Researcher: The target is a LexA DNA binding domain-containing protein from Eubacteriales, possibly a single domain of it: MQKHPPRNHEKRIQIMEYMLNFATEQGRQPSVREIGIAAGLQSTSTTAGYLKRMVNEGLLAKSEKAKRSYFVTGYAAEMLRGKAS

The starting binder is a nanobody: QVQLVESGGGLVQAGGSLRLSCAASGSTFSINNMGWYRQAPGKQRDFLAVILRGGTTYYADSVKGRFTISRDNAKNTAYLQMNSLKVEDTAVYYCAAHVVTGTERTYWGQGTQVTVSS

The two are predicted to dock like this:
């Protein structure tokens, strides 16, 4: 049973754009807290829920070296470049 | 080894429609995200659409509202329905399978030509 996509896919795009820009500008991945603040999410728990779902969806990957460290997958970065046109 | 074969390309008048198919062989289809991309001569490959293994879709802004990606896991096939085609849509269209478990990998098809005439 496939439900209508929630409007939350816009939030996923916002998060990925932030993470890519942050990594370029800062030379590291943003923390869960930094992501939550940038995305306007109400709590670190809510933010972690988004990130975990995005990993399950293949938009993000987790770092093997550090807990709670995430990065945008290569194909998702290509997807975002197509949206910035 | 995963093989992807695109079909359904051809010549079409501006304003027309085409449906592309991407048949996958191998063990990767049901657990992979499936994408469509295109490359026009002299340009870099552009992202068009992806359908995630859970069914969520994302589209490039240039094709949103005109193109629809779908998948049929029983047939190991992804589709791209292209409506309201423009001359600017002329390109080689590629299907991709994005493996997202473990090490990230992408498998590419050989491509199918789409030519939109005015």
């Amino acid at each position: 049973m496939q439900k209508h996509p929630p409007r939350n896919h816009e939030k996923r795009i916002q998060i990925m754009e932030y993470m890519l820009n942050f990594a370029t500008e800062q030379g590291r991945q943003p923390s869960v807290r930094e992501i939550g603040i940038a995305a306007g999410l109400q709590s670190t728990s809510t933010t972690a829920g988004y990130l975990k779902r995005m990993v399950n969806e293949g938009l993000l990957a987790k770092s093997e070296k550090a807990k709670r460290s995430y990065f945008v997958t290569g194909y998702a970065a290509e997807m975002l470049r197509g949206k910035a046109s | 080894q995963v093989q992807l074969v695109e079909s359904g390309g051809g010549l079409v008048q501006a304003g027309g429609s085409l449906r592309l198919s991407c048949a996958a062989s191998g063990s990767t289809f049901s657990i992979n995200n499936m994408g469509w991309y295109r490359q026009a001569p002299g340009k870099q490959r552009d992202f068009l659409a992806v359908i995630l293994r859970g069914g969520t879709t994302y589209y490039a802004d240039s094709v949103k509202g005109r193109f629809t990606i779908s998948r049929d896991n029983a047939k190991n096939t992804a589709y791209l329905q292209m409506n309201s085609l423009k001359v600017e849509d002329t390109a080689v269209y590629y299907c991709a399978a994005h493996v997202v478990t473990g090490t990230e990998r992408t498998y590419w098809g050989q491509g199918t030509q789409v030519t939109v005439s005015s």

Where is the site?

Modeller: It spans the target's helical residues H9, R12, I13, E57, G74, Y75, E78, M79 and K83, and its loop residues R7, G58, L59 and T73. Numbering is sequential along each chain, with no antibody scheme. Nothing here is assayed: all structures and effects on binding are predictions. The starting nanobody has no reliable pose on the target.

Researcher: Each trial mutates the best binder so far, the parent sequence. The first changes Y to E at position 58, in CDR2, and V to R at position 100, in CDR3. What is the predicted net effect on binding?

Modeller: A net loss. Both mutations put a charge where there was none, but neither design docks convincingly, so I cannot point to a contact or separate the two effects.

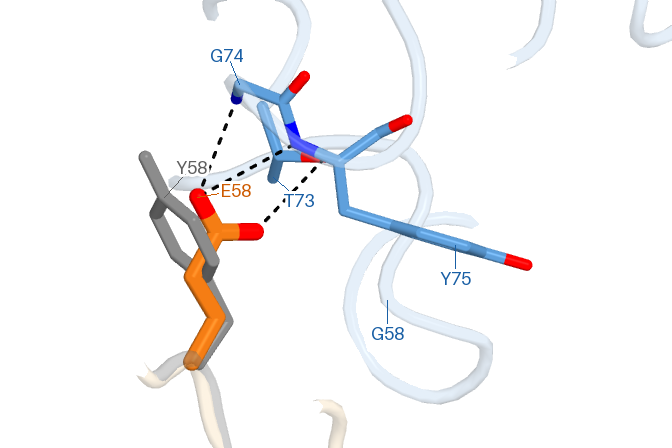
Y to E at position 58 near target G58, T73, G74 and Y75, with the old binder overlaid on the new pose, the old side chain gray, the new one orange and target residues blue. These views use one predicted model apiece and draw its polar contacts as dashes; the text follows the consensus of the predictions, so the two can differ.

Researcher: True or false: N to Y at position 33, in CDR1, gives a variant that binds less tightly than the parent sequence.

Modeller: True, it is predicted to bind less tightly. A small amide becomes a bulky ring, though with both poses uncertain, the cause is unclear.

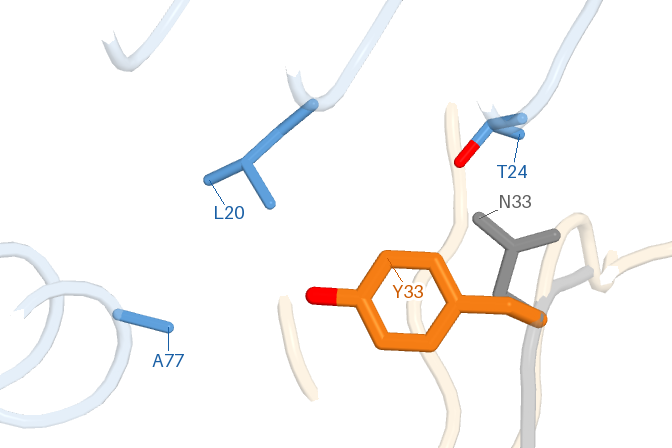
N to Y at position 33 near target L20, T24 and A77, with the old binder overlaid on the new pose.

Researcher: Determine whether binding rises after L to T at position 52, in CDR2, and H to T at position 98, in CDR3.

Modeller: No, predicted binding falls. Both side chains get smaller, and there is still no dependable pose to explain the result.

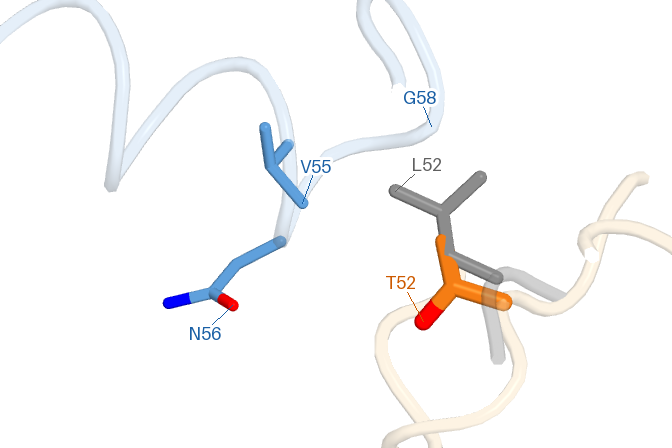
L to T at position 52 near target V55, N56 and G58, with the old binder overlaid on the new pose.

Researcher: Does E to L at position 104, in CDR3, improve recognition of the target?

Modeller: No, modelled recognition worsens. Leucine cannot make the hydrogen bonds a carboxylate can, but the placement is too doubtful to say whether that is why.

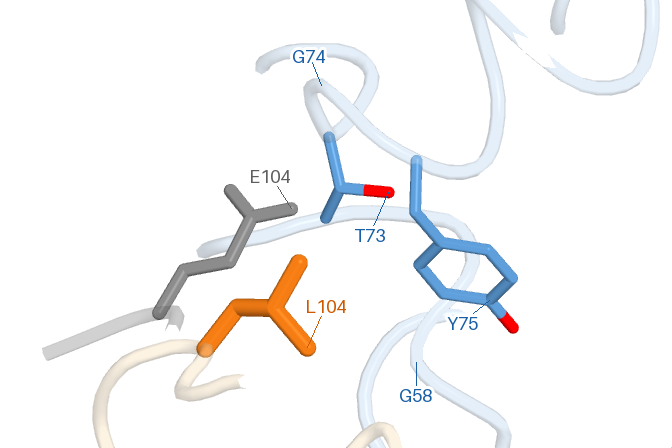
E to L at position 104, with target G58, T73, G74 and Y75.

Researcher: With Y to T at position 58, would the variant bind less well than the parent sequence?

Modeller: Yes, it is expected to bind less well. The aromatic ring gives way to a short polar side chain, and the nanobody's placement remains unresolved.

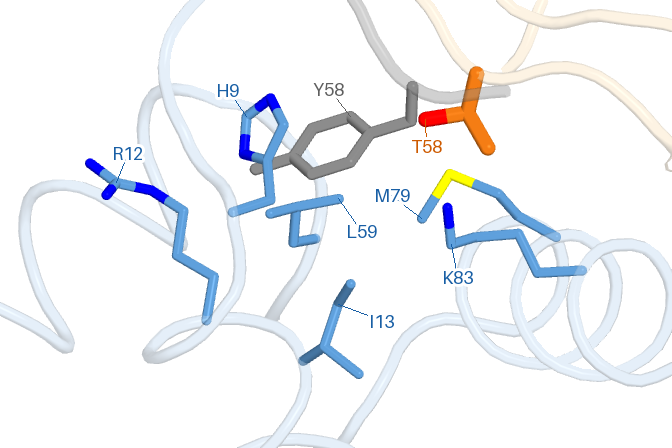
Y to T at position 58, with target H9, R12, I13, L59, M79 and K83.

Researcher: Tell me whether affinity improves with G to N at position 54, in CDR2, and V to K at position 100.

Modeller: No, predicted affinity drops, again without a trustworthy pose. Both variants with a positive charge at binder position 100 fare worse, but each has a second mutation, so the charge may not be responsible. The starting design is still the parent sequence.

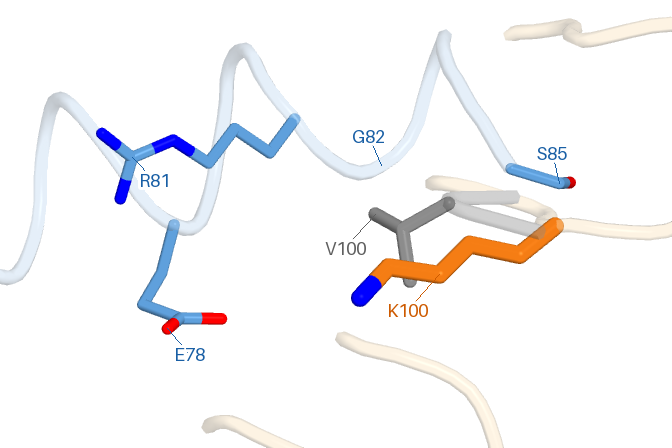
V to K at position 100 near target E78, R81, G82 and S85, with the old binder overlaid on the new pose.

Researcher: What is the net effect of Y to F at position 58?

Modeller: A net gain in predicted binding. A credible pose now appears, with the binder's F58 against the target's I13, L59 and M79. Phenylalanine is tyrosine without the hydroxyl, so I infer that this hydrophobic patch prefers a wholly nonpolar ring. That also fits the poor results with E and T here. This variant becomes the parent sequence.

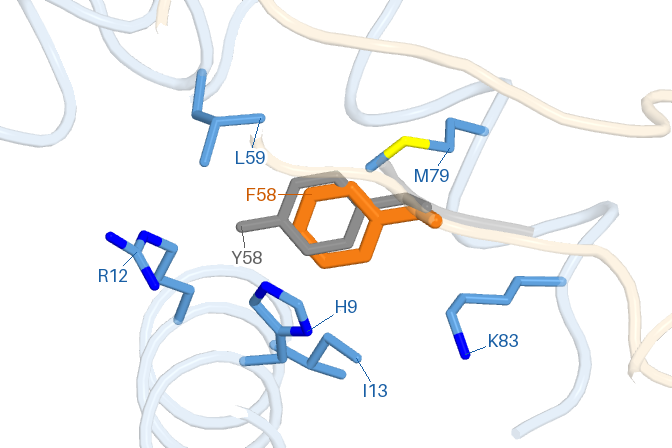
Y to F at position 58, with target H9, R12, I13, L59, M79 and K83.

Researcher: True or false: L to K at position 52 weakens binding.

Modeller: True, predicted binding is far weaker. The binder's L52 rests against the target's E57 and L59, and with lysine the pose becomes unreliable. A nearby glutamate might seem to invite a positive charge, but leucine's branched, nonpolar shape probably suits this spot better.

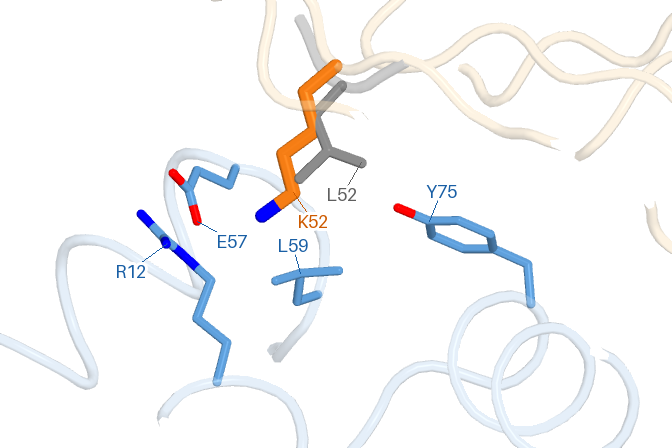
L to K at position 52 near target R12, E57, L59 and Y75, with the variant overlaid on the earlier pose.

Researcher: Determine whether binding rises after R to Y at position 53, in CDR2.

Modeller: No, it falls in the prediction. The binder's R53 hydrogen-bonds to the backbone of the target's N56, whereas the tyrosine variant has no clear placement. The cause could be the missing bond or a rigid ring that is hard to accommodate.

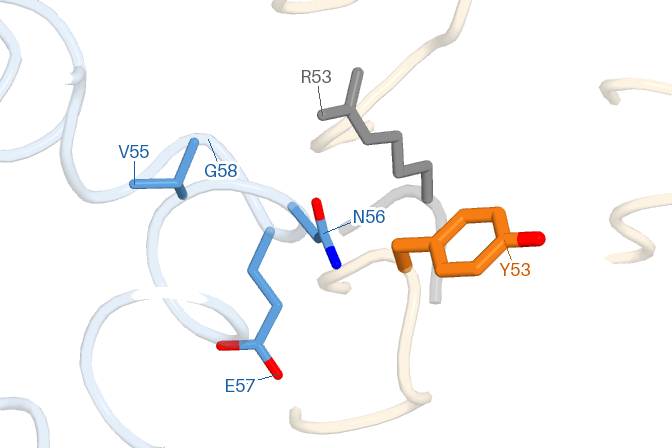
R to Y at position 53, with target V55, N56, E57 and G58.

Researcher: Does L to Y at position 52, with R to M at position 53, improve recognition?

Modeller: No, computed recognition worsens greatly. The pair replaces both the leucine lying against target E57 and L59 and the arginine bonded to target N56, and no firm pose survives. Either mutation could be responsible.

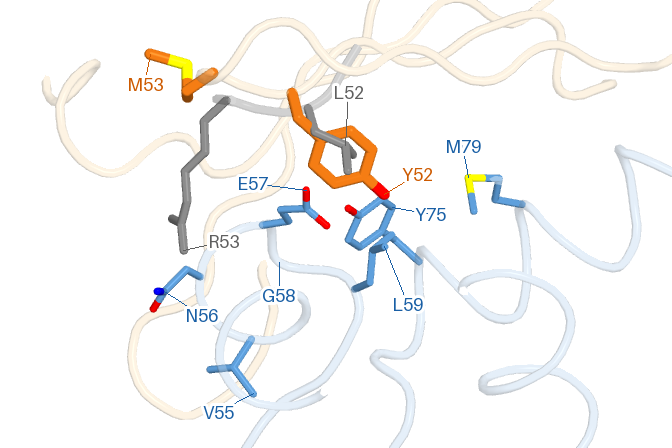
L to Y at position 52 and R to M at position 53 near target V55, N56, E57, G58, L59, Y75 and M79, with the variant overlaid on the earlier pose.

Researcher: Would R to S at position 53, with T to R at position 56, also in CDR2, make it bind less well?

Modeller: No, it is predicted to bind about as well. The binder's S53 makes no lasting contact, so the bond to target N56 goes. At binder position 56, threonine touches target H9, while arginine forms a salt bridge with target E57 and lies against target R12, close to a like charge. Gains and losses may cancel. Evidently the pose can survive without R53, at least in this combination. The parent sequence stays unchanged.

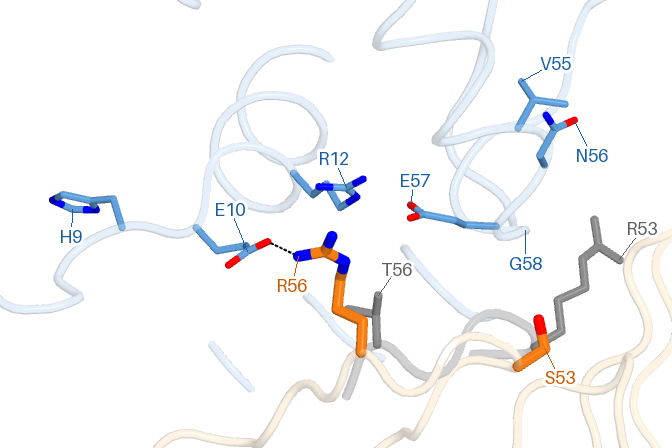
T to R at position 56 and R to S at position 53, with target H9, E10, R12, V55, N56, E57 and G58.

Researcher: Does affinity improve with T to L at position 56 and V to T at position 100?

Modeller: Yes, predicted affinity improves greatly. The binder's L56 keeps threonine's contact with target H9 and also reaches R7 and R12. Its T100 sits against target G58 and Y75, as the similarly shaped valine does, while its V50 loses touch with target M79. Leucine may help by covering the nonpolar parts of those arginines without bringing a charge, but neither mutation is tested alone. Both are carried forward.

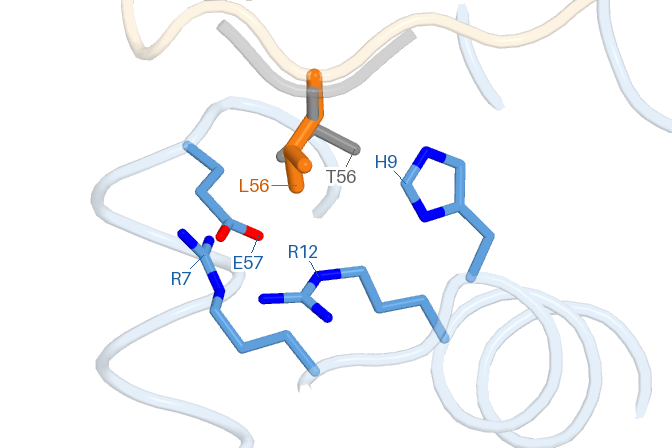
T to L at position 56, with target R7, H9, R12 and E57.

Researcher: What is the net effect of F to H at position 58?

Modeller: A large net loss in modelled binding. In the parent sequence, F58 nestles among the target's H9, I13, L59 and M79, and with histidine the docking becomes uncertain. Histidine is aromatic but smaller and more polar, so a ring alone seems insufficient.

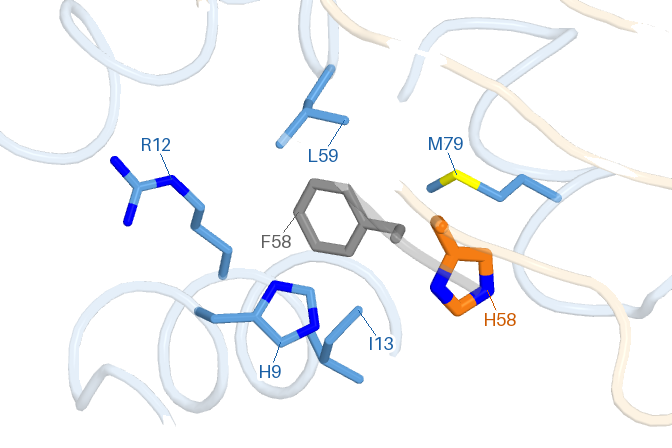
F to H at position 58, with target H9, R12, I13, L59 and M79.

Researcher: True or false: T to S at position 57, with Y to R at position 59, both in CDR2, makes binding less tight.

Modeller: False; it is predicted to bind more tightly. Binder residue 57 hydrogen-bonds to target H9 through its backbone, whether it is threonine or serine. Neither tyrosine nor arginine at binder position 59 touches the target consistently. The contacts therefore do not explain the gain, and both mutations join the parent sequence.

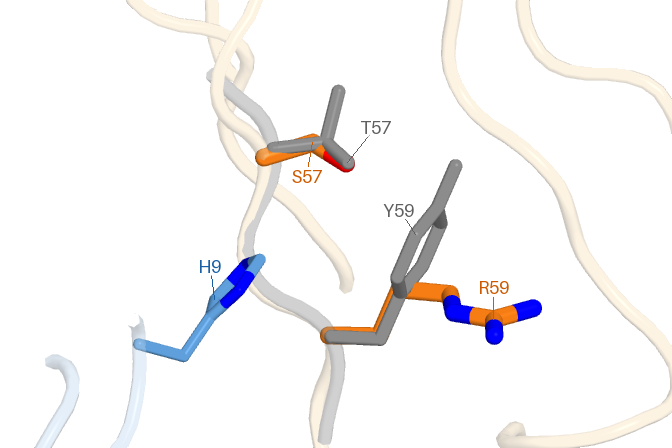
T to S at position 57 and Y to R at position 59, with target H9.

Researcher: Determine whether binding rises after H to Y at position 98 and E to Y at position 104.

Modeller: No, predicted binding falls sharply. The binder's H98 leans on target Y75, while its E104 touches target T73 and hydrogen-bonds to the backbone of G74 and Y75. With two tyrosines there is no convincing pose, and this trial cannot divide the blame.

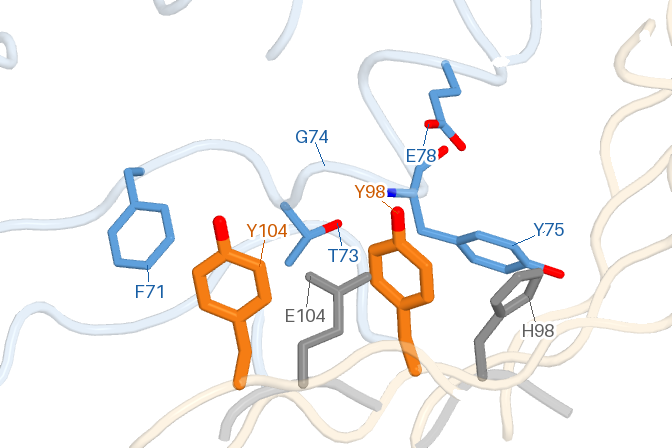
E to Y at position 104 and H to Y at position 98, with target F71, T73, G74, Y75 and E78.

Researcher: Does F to Y at position 58 improve recognition in the current parent sequence?

Modeller: No, modelled recognition is far worse. The tyrosine still meets target H9, I13 and M79, but it loses phenylalanine's contact with L59. The only chemical difference is the hydroxyl, which is probably costly to bury here and may shift the ring.

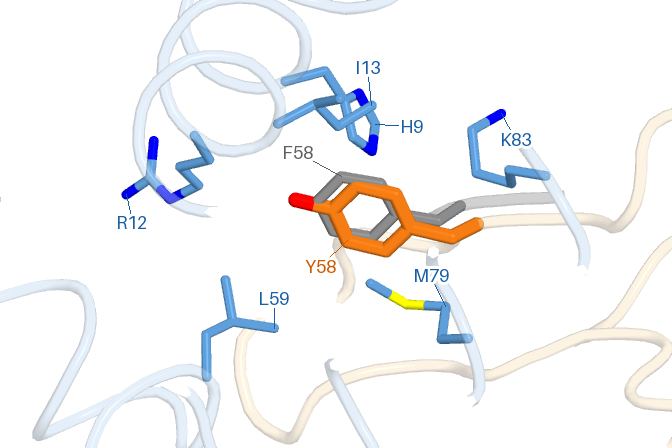
F to Y at position 58, with target H9, R12, I13, L59, M79 and K83.

Researcher: Would N to S at position 33 make it bind less well?

Modeller: Yes, much less well by prediction. The binder's N33 hydrogen-bonds to the target's Y75 and to the backbone of its E57, and the serine variant has no settled pose. An amide of this length seems suited to bridging them. Serine may be too short, and the earlier tyrosine too bulky.

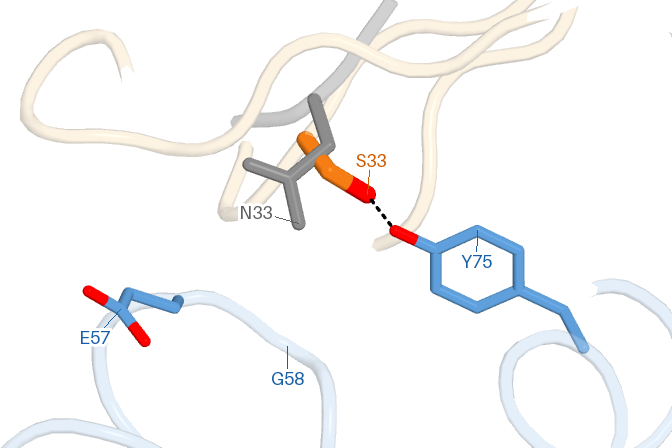
N to S at position 33, with target E57, G58 and Y75.

Researcher: Tell me whether E to Y at position 104, on its own, improves affinity.

Modeller: No, predicted affinity drops steeply. The glutamate's contact with target T73 and its bonds to the backbone of G74 and Y75 give way to an uncertain pose. A carboxylate is well suited to accepting hydrogen bonds from backbone NH groups, which tyrosine does less well and leucine cannot do. This mutation is damaging by itself, so the earlier double tyrosine result says little about binder position 98.

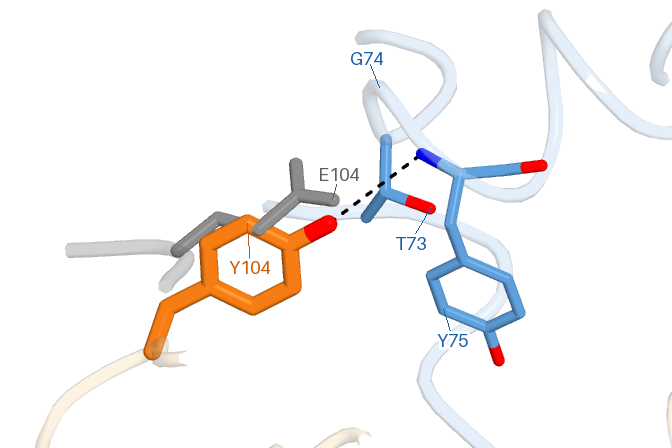
E to Y at position 104, with target T73, G74 and Y75.

Researcher: Which design is best overall?

Modeller: The current parent sequence: QVQLVESGGGLVQAGGSLRLSCAASGSTFSINNMGWYRQAPGKQRDFLAVILRGGLSFRADSVKGRFTISRDNAKNTAYLQMNSLKVEDTAVYYCAAHVTTGTERTYWGQGTQVTVSS

It carries T to L at position 56, T to S at position 57, Y to F at position 58, Y to R at position 59 and V to T at position 100. Its predicted binding is far better than the starting design's, though confidence in the interface is only moderate.

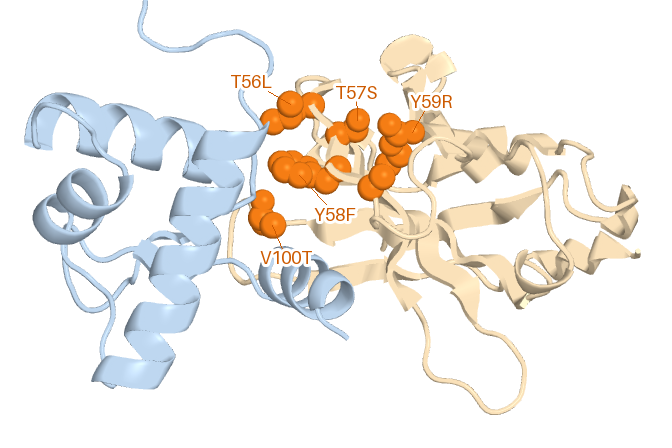
The whole final complex, with the target pale blue, the binder pale orange and side chains that differ from the start as orange spheres.

Researcher: What does this target want from a binder?

Modeller: The predictions most clearly favor a nonpolar ring at binder position 58, with F against the target's H9, I13, L59 and M79. Around it they favor hydrophobic side chains: the binder's L52 on target L59 and, with less direct evidence, its L56 on target H9 and R12. The backbone of its S57 also bonds to target H9.

They also favor well-placed hydrogen-bonding groups: an amide at binder position 33 for target Y75 and the E57 backbone, and a carboxylate at position 104 for the target backbone at G74 and Y75. The binder's H98 and T100 add packing around target Y75, and its framework residues F47 and D61 meet target M79 and K83, though no trial isolates these positions.

On the binder, the predictions argue against polar groups at position 58, even a single hydroxyl, and against lysine at 52, tyrosine at 53, serine or tyrosine at 33, and leucine or tyrosine at 104.